# Fitting a Nanobody to a Mixed-Charge Site on a Monooxygenase

The target is an antibiotic biosynthesis monooxygenase from Oceanidesulfovibrio, and the binder is a nanobody. The site combines helices and strands with nearby loops. It offers acids, bases, small alanines and a few greasy side chains within a short distance, so a binder must match charge, size and polarity together.

Target sequence: MVMSDDAVIVLAMLTFKNGLPREVRDFLPELVAKTRAEAGCIRYVPHLPSENDSKLYFHEEWENATALEKHAASEHLKKFRELAAPHLVDGKSDVTLWRAIA

Starting nanobody, the first parent sequence: QVQLQESGGGSVQAGGSLTLSCAASGYTSDTFYMGWFRQAPGKENEGVAAIGLLSGDATYADSVKGRFTISRDNAKDTVYLRMNSLKPEDTAIYYCASGAGIPLKPEDVDYWGQGTQVTVSS

Modelled complex:
């Protein structure tokens, strides 16, 4: 398992049917604070596009695969998913794993 | 859509061994764990074992620790449950499960398999 001991970069894009929902926006500070307090969280930054609020983009870095998996199972992420899911285009998000090239 | 297919169930005498397999297919970009649940007649559905698909870390129910081993083969998108020292109380329908978080509670499972019967005779 090459990724189990190496830092894991996550790029996650959520696309919303009618822009960023108020309940999701209002929960983001708690999500971010609790996520950044997790063991192994190196970076966790949500972004909006510069000119609209139709997408939410997470740039994340985790010390290893175990840290990411624990994050995926956290109560604060579970709550975020529950709040966001009804509002997502096609009910899905685009989550991909990356490694640094330079 | 993730699809899960179990195999390897059957009948065995107490003290024997069986290995269950669960093959995954479909889109799994949001799936970080796979695991096994079981339901015996008259009992609630209970989590048995789970494995992190990236880390390989395993978690077990107390009732099976030391007897069961969960493992995976990423090249084949397959998870295995090796069951040793089987007891009559291990008799149940075994279900493969997957999700974003550890699927130790049935309500946390995103995708279920169809189930495979394991019967352990005295």
């Amino acid at each position: 398992m090459v990724m189990s001991d190496d830092a894991v970069i996550v790029l996650a894009m959520l696309t919303f049917k009618n822009g960023l929902p108020r309940e999701v926006r209002d929960f983001l500070p708690e999500l971010v604070a609790k996520t950044r307090a997790e063991a192994g969280c190196i970076r966790y930054v949500p972004h909006l596009p510069s000119e609209n609020d139709s997408k939410l983009y997470f740039h994340e870095e985790w010390e290893n695969a175990t840290a990411l998996e624990k994050h995926a199972a956290s109560e604060h992420l579970k709550k975020f998913r529950e709040l966001a899911a009804p509002h997502l285009v096609d009910g899905k998000s685009d989550v991909t794993l990356w490694r640094a090239i330079a | 859509q993730v699809q899960l297919q179990e195999s390897g169930g059957g009948s065995v005498q107490a003290g024997g061994s069986l290995t269950l397999s669960c093959a995954a297919s479909g889109y799994t970009s949001d799936t970080f764990y796979m695991g096994w649940f079981r339901q015996a007649p008259g009992k609630e559905n209970e989590g048995v074992a789970a494995i992190g698909l990236l880390s390989g870390d395993a978690t077990y129910a107390d009732s099976v620790k030391g007897r069961f081993t969960i493992s995976r083969d990423n090249a084949k998108d397959t998870v295995y449950l090796r069951m040793n020292s089987l007891k009559p109380e291990d008799t149940a329908i075994y279900y493969c499960a997957s999700g974003a978080g550890i699927p130790l509670k049935p309500e946390d499972v995103d995708y279920w398999g169809q189930g495979t019967q394991v019967t352990v005779s005295s």

Residues are numbered sequentially along each chain. Every structure here is a computer prediction, and every effect is computed from the modelled interface, not measured.

In the starting model, binder loop CDR2 centers on target E69: L53, L54 and S55 all reach it with backbone hydrogen bonds. In CDR1, F32 packs against target L68 and A72, and Y33 against E69. In CDR3, D108 forms a salt bridge with target K78.

## Mutant 1: L53W, L54N

These two CDR2 edits make a poorer predicted binder, so the parent sequence stays. In the parent, both leucines hold target E69 through their backbones, and L54 also packs on E69 and L97. The mutant's interface is not predicted reliably enough to read new contacts. Perhaps polar N54 suits greasy L97 less well than leucine does.

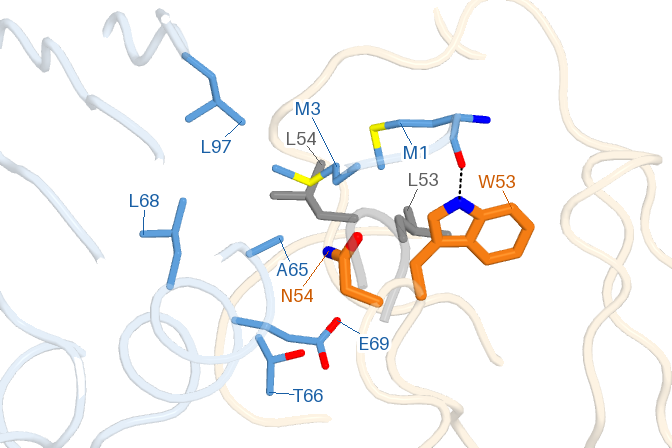
Close-up of L53W and L54N near target E69 and L97, with old side chains in gray, new ones in orange and target residues in blue. Only one of the repeated predictions is pictured each time, with dashes for its possible hydrogen bonds; a bond that most other predictions lack is treated as absent in the text.

## Mutant 2: D30N, Y33L, G101T

The predicted effect of this trio is strongly negative, and the parent sequence is kept. In CDR1, D30 lightly touches target S93 and V95, while Y33 packs on E69. In CDR3, G101 sits lightly against A72 and A73. None of the replacements is placed with confidence. One possible factor is size: T101 puts a side chain where glycine had none.

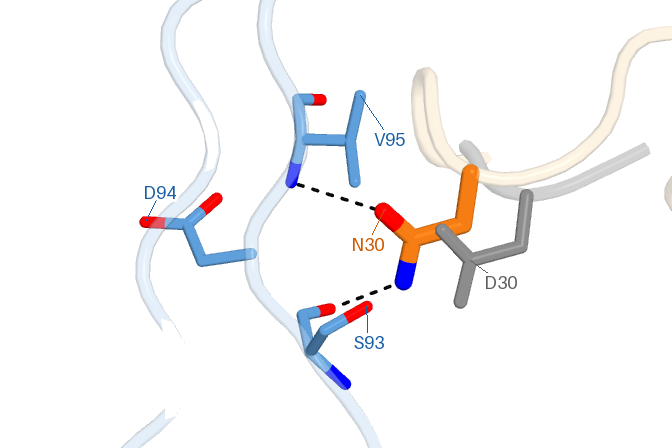
Close-up of D30N beside target S93, D94 and V95.

## Mutant 3: L54M, S55G

This CDR2 pair is predicted to be highly deleterious, and the parent sequence is unchanged. L54 packs on target E69 and L97; S55 packs on A65 and T66 and hydrogen-bonds to E69 through both backbone and side chain. The mutant's own contacts remain uncertain. Glycine has no side chain to replace serine's contacts, which may be part of the loss.

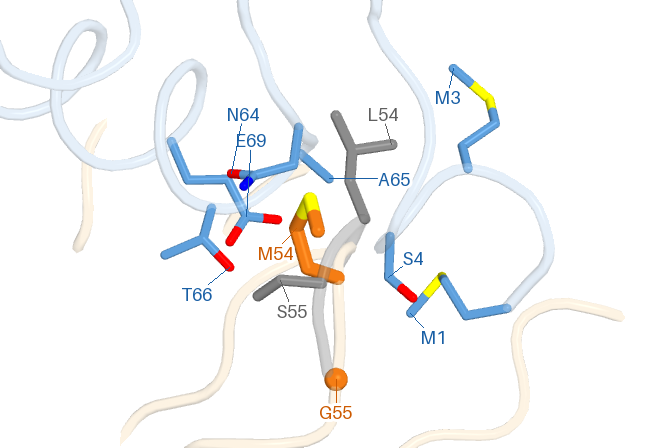
Close-up of L54M and S55G, laid onto the parent's pose, near target A65, T66 and E69.

## Mutant 4: D30N, G52Q, A58T

Here is a much poorer predicted binder, and the parent sequence carries on. D30 in CDR1 makes only light contact with target S93 and V95. In CDR2, G52 brushes E69 and A58 has no lasting contact. The model gives no dependable position for the new residues. The long Q52 side chain may crowd the space near E69, though the trio cannot show which edit matters.

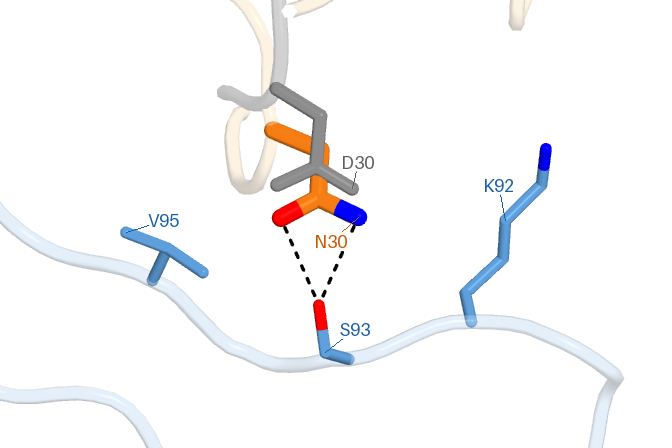
Close-up of D30N beside target K92, S93 and V95.

## Mutant 5: S29D, Y33V

This CDR1 pair has a positive predicted effect and becomes the new parent sequence. S29 only grazed target V95; D29 packs on D94 and V95, and its side chain hydrogen-bonds to V95's backbone. It also sits near D94, a like charge. Y33 had packed on E69, whereas V33 has no steady contact.

Elsewhere, A100 now packs on target A72, and I102 pairs backbone to backbone with E69. L54 stops packing on E69, and D57 is no longer close to that like charge. The new bond at position 29 may outweigh the repulsion there, but the two edits are not separated.

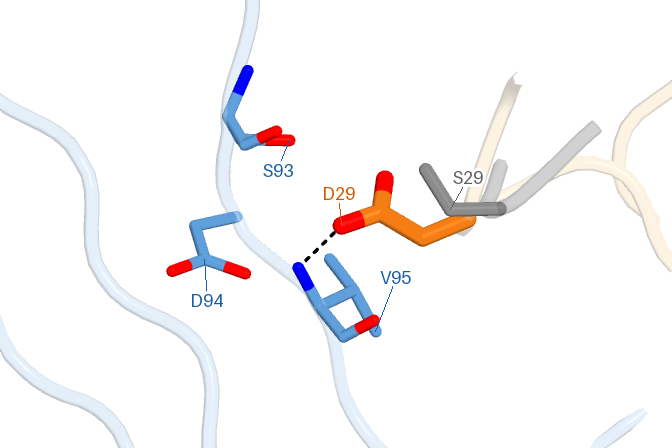
Close-up of S29D beside target S93, D94 and V95.

## Mutant 6: G101Y, D108E

Both edits fall in CDR3, and together they are predicted to be strongly deleterious; the parent sequence stands. G101 lies lightly against target E69, A72 and A73, while D108 packs on K78 and forms a salt bridge with it. The mutant's contacts cannot be read with any certainty. E108 keeps the negative charge, so the bulk of Y101 beside the small alanines is a more likely problem than lost charge.

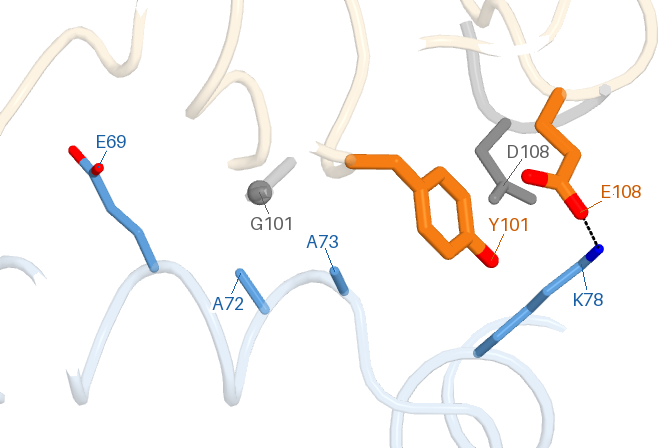
Close-up of G101Y and D108E near target E69, A72, A73 and K78.

## Mutant 7: D29S, G101V, I102H

The result is a far poorer predicted binder, leaving the parent sequence in place. D29 hydrogen-bonds to target V95's backbone, G101 touches E69, A72 and A73 lightly, and I102 pairs with E69 through its backbone. No new contact is modelled securely. S29 would remove the like charge near D94, so charge there does not explain the drop; V101's added bulk might.

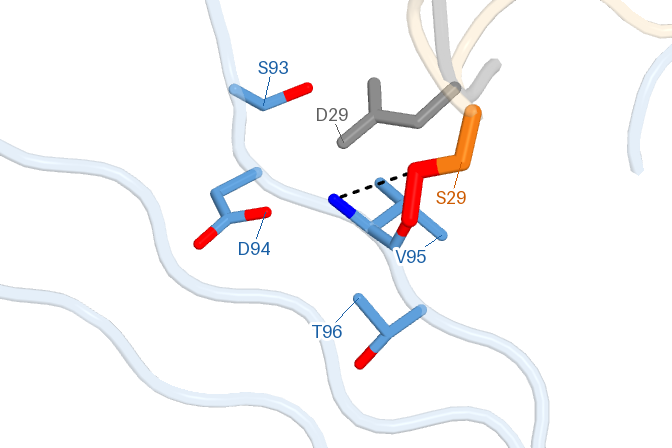
Close-up of D29S beside target S93, D94, V95 and T96.

## Mutant 8: L54T, D57V

For this CDR2 pair the predicted effect is sharply negative, and the parent sequence remains. L54 holds target E69 through its backbone and packs on L97, while D57 hydrogen-bonds to T66. What the new side chains do is unclear. Valine's side chain cannot form hydrogen bonds, so the link to T66 is probably lost.

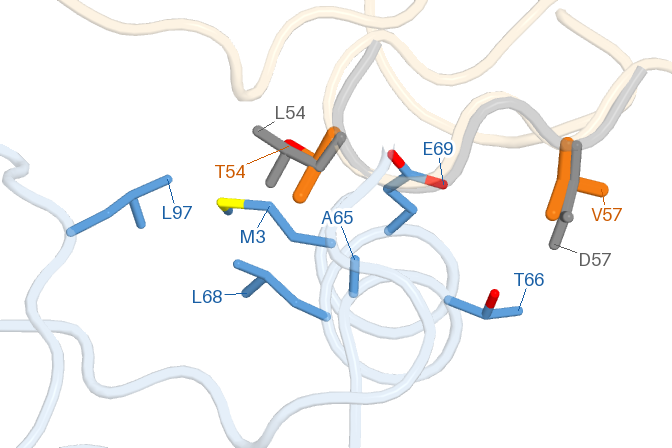
Close-up of L54T and D57V, laid onto the parent's pose, near target T66, E69 and L97.

## Mutant 9: L53P, S55P, I102V

Two CDR2 prolines and a CDR3 valine are predicted to be very deleterious together, so the parent sequence is retained. All three original residues make backbone hydrogen bonds to target E69, and S55 adds one from its side chain. The mutant's arrangement is not resolved. Proline lacks serine's hydroxyl, so P55 cannot restore that side-chain bond, a plausible part of the cost.

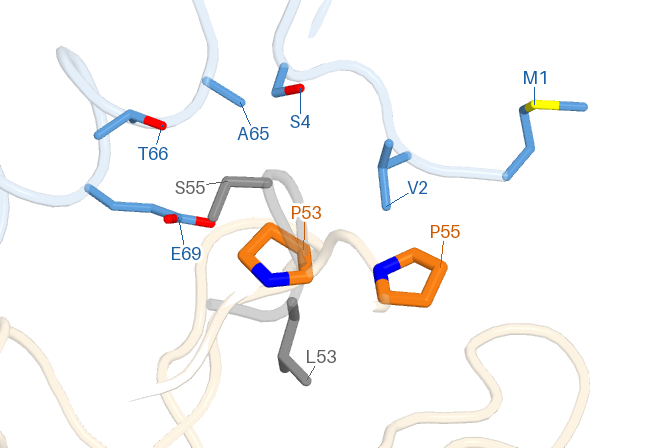
Close-up of L53P and S55P, laid onto the parent's pose, near target A65, T66 and E69.

## Mutant 10: T28D, D29S, D30N

Three neighboring CDR1 edits yield a better predicted binder, which becomes the parent sequence. T28 had no steady contact; D28 packs on target K92 and forms a salt bridge with it. S29 keeps a side-chain hydrogen bond to V95's backbone, adds one to S93's backbone, and still packs on V95. D30 made light contacts, but N30 hydrogen-bonds to R81 and S93, including S93's backbone.

The likely benefit is better-placed charge: a negative group now faces K92, and the one near D94 is gone. The edits' shares remain unknown.

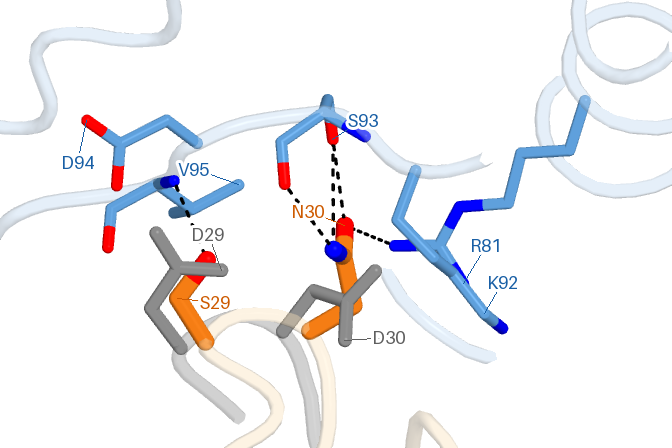
Close-up of D29S and D30N beside target R81, K92, S93, D94 and V95.

## Mutant 11: S29F, I102Y

This mutant is predicted to bind far less well, and the parent sequence holds. S29 in CDR1 hydrogen-bonds to the backbones of target S93 and V95; I102 in CDR3 meets E69 through its own backbone. The new contacts are not reliably modelled. Phenylalanine's side chain cannot make serine's hydrogen bonds, which may contribute.

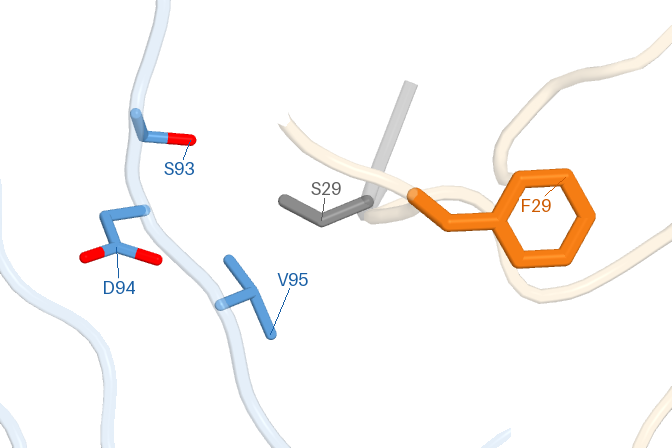
Close-up of S29F beside target S93, D94 and V95.

## Mutant 12: S29L, P103I

Again the predicted effect is strongly negative, with no change of parent sequence. S29 has the same backbone-directed bonds to target S93 and V95, and P103 in CDR3 only skims A73. The mutant's placement is too uncertain to interpret. Leucine, like phenylalanine, has no side-chain group to replace those bonds, though P103I may also matter.

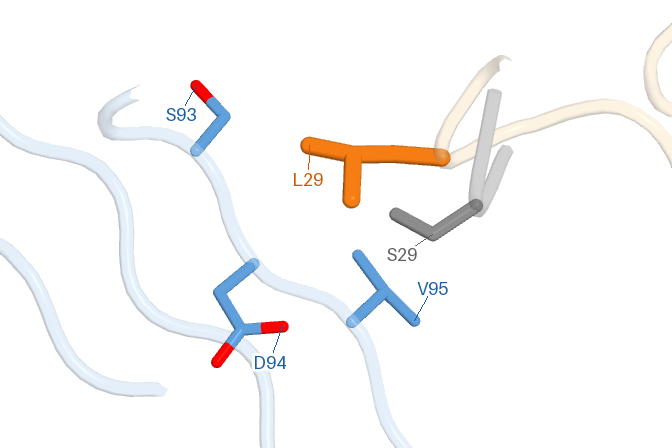
Close-up of S29L beside target S93, D94 and V95.

## Mutant 13: G52Q, L53E, G101A

With two CDR2 edits and one in CDR3, this is a much poorer predicted binder, and the parent sequence persists. G52 and G101 lie lightly against target E69, G101 also touches A72 and A73, and L53 bonds to E69 through its backbone. No trustworthy new contacts emerge. E53 would bring a negative charge near negative E69, so repulsion is a reasonable suspect.

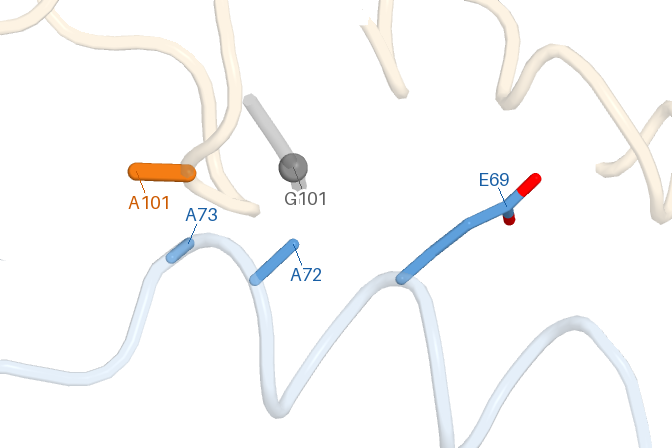
Close-up of G101A, laid onto the parent's pose, near target E69, A72 and A73.

## Mutant 14: L54M, I102K

This pair is predicted to be strongly deleterious, and the parent sequence goes forward unchanged. L54 packs on target L97 and bonds to E69 through its backbone, as I102 does from CDR3. The new side chains have no settled positions. Methionine is still greasy, and lysine's charge is opposite to E69's, so the contacts do not explain the loss.

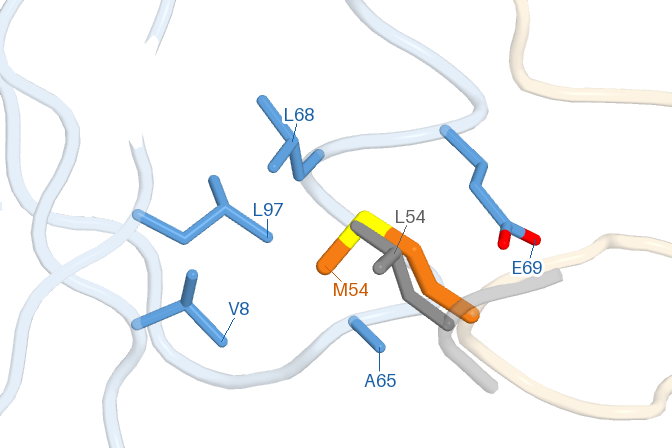
Close-up of L54M near target A65, L68, E69 and L97.

## Mutant 15: T31I, I102Q

The predicted effect is positive, and this mutant becomes the parent sequence. Residue 31 in CDR1 has no steady target contact before or after the edit. In CDR3, Q102 keeps the backbone pairing with target E69 and adds a side-chain hydrogen bond to it. D57 again lies near E69, an unfavorable like charge. The extra polar contact from Q102 probably helps, but T31I was never tested apart from it.

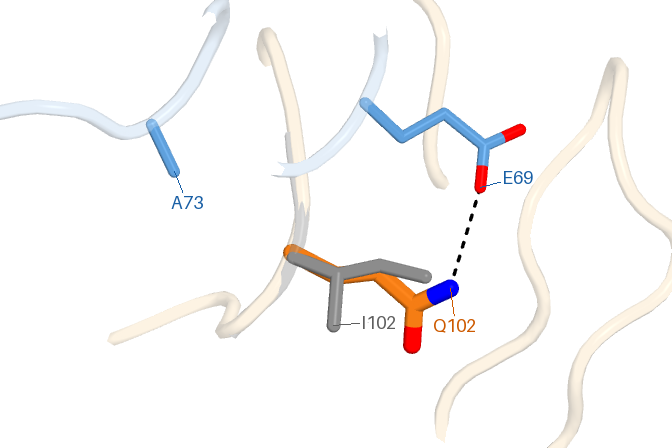
Close-up of I102Q beside target E69 and A73.

## Mutant 16: G56L, Y111K

This combination is predicted to be highly deleterious, so the parent sequence is kept. G56 in CDR2 has no steady contact, and Y111 in CDR3 lightly touches target K92. The mutant's interface cannot be described reliably. K111 would place a positive charge near positive K92, and that repulsion may contribute.

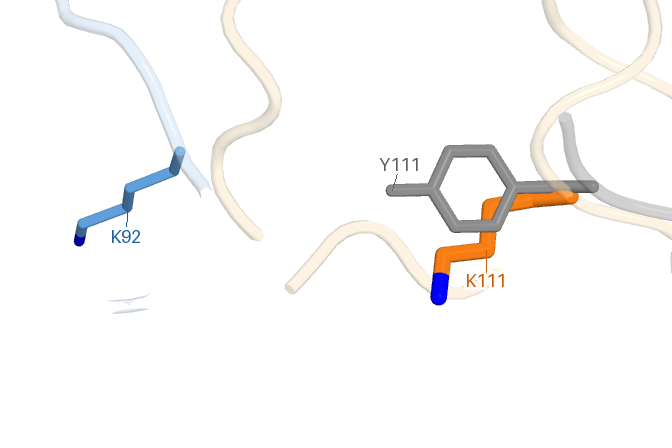
Close-up of Y111K beside target K92.

## Mutant 17: L54P, D110N

The mutant is a far poorer predicted binder, and the parent sequence stays. This time the new contacts are readable. P54 packs on target E69 and L97 but loses the backbone bond to E69. In CDR3, D110 had a salt bridge with R81, while N110 has no steady contact.

F32 gains packing on L68 and A72, yet D28 loses K92 and N30 loses its bond to S93's backbone. Neutral asparagine cannot form a salt bridge, which probably accounts for some of the loss.

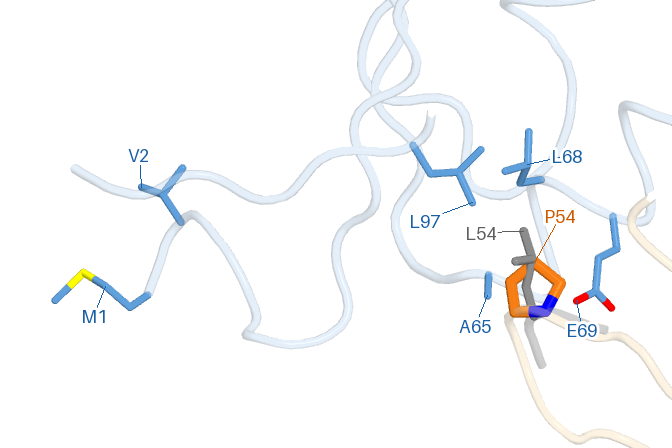
Close-up of L54P near target A65, L68, E69 and L97.

## The final sequence

The best predicted binder is the parent sequence set by mutant 15. It differs from the start by T28D, D30N, T31I, Y33V and I102Q, with S29 back to serine, and its predicted improvement over the start is large.

Final nanobody: QVQLQESGGGSVQAGGSLTLSCAASGYDSNIFVMGWFRQAPGKENEGVAAIGLLSGDATYADSVKGRFTISRDNAKDTVYLRMNSLKPEDTAIYYCASGAGQPLKPEDVDYWGQGTQVTVSS

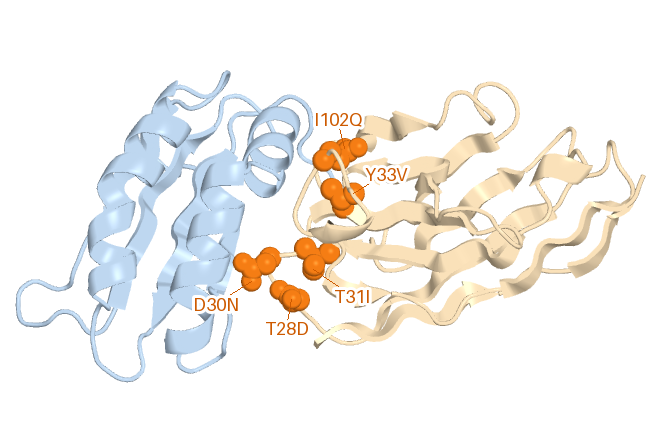
The whole final complex, with the target in pale blue, the binder in pale orange and side chains that differ from the start as orange spheres.

## What this site wants from a binder

The predictions favor a CDR1 that is acidic at 28, facing target K92, and small and polar at 29 and 30, reaching S93 and V95. Greasy residues at 29 appear only in losing mutants. D30N appears in both losing and winning sets, so its value seems to depend on its partners.

In CDR2, they favor keeping L53, L54 and S55 around E69, with L54 also against L97. Every mutant that changes these residues does worse, though always alongside other edits. D57 offers a bond to T66 at the price of sitting near E69.

In CDR3, glutamine at 102 looks best suited to E69; histidine, valine, tyrosine and lysine all appear in losing sets. Acids at 108 and 110 match K78 and R81. Glycine at 101 seems worth keeping beside A72 and A73, since no larger residue tried there belongs to a winning mutant.

Things to avoid, with the same caution about combined edits, are added bulk at 52 and 101, a negative charge at 53, a positive one at 111, and the loss of the acid at 110.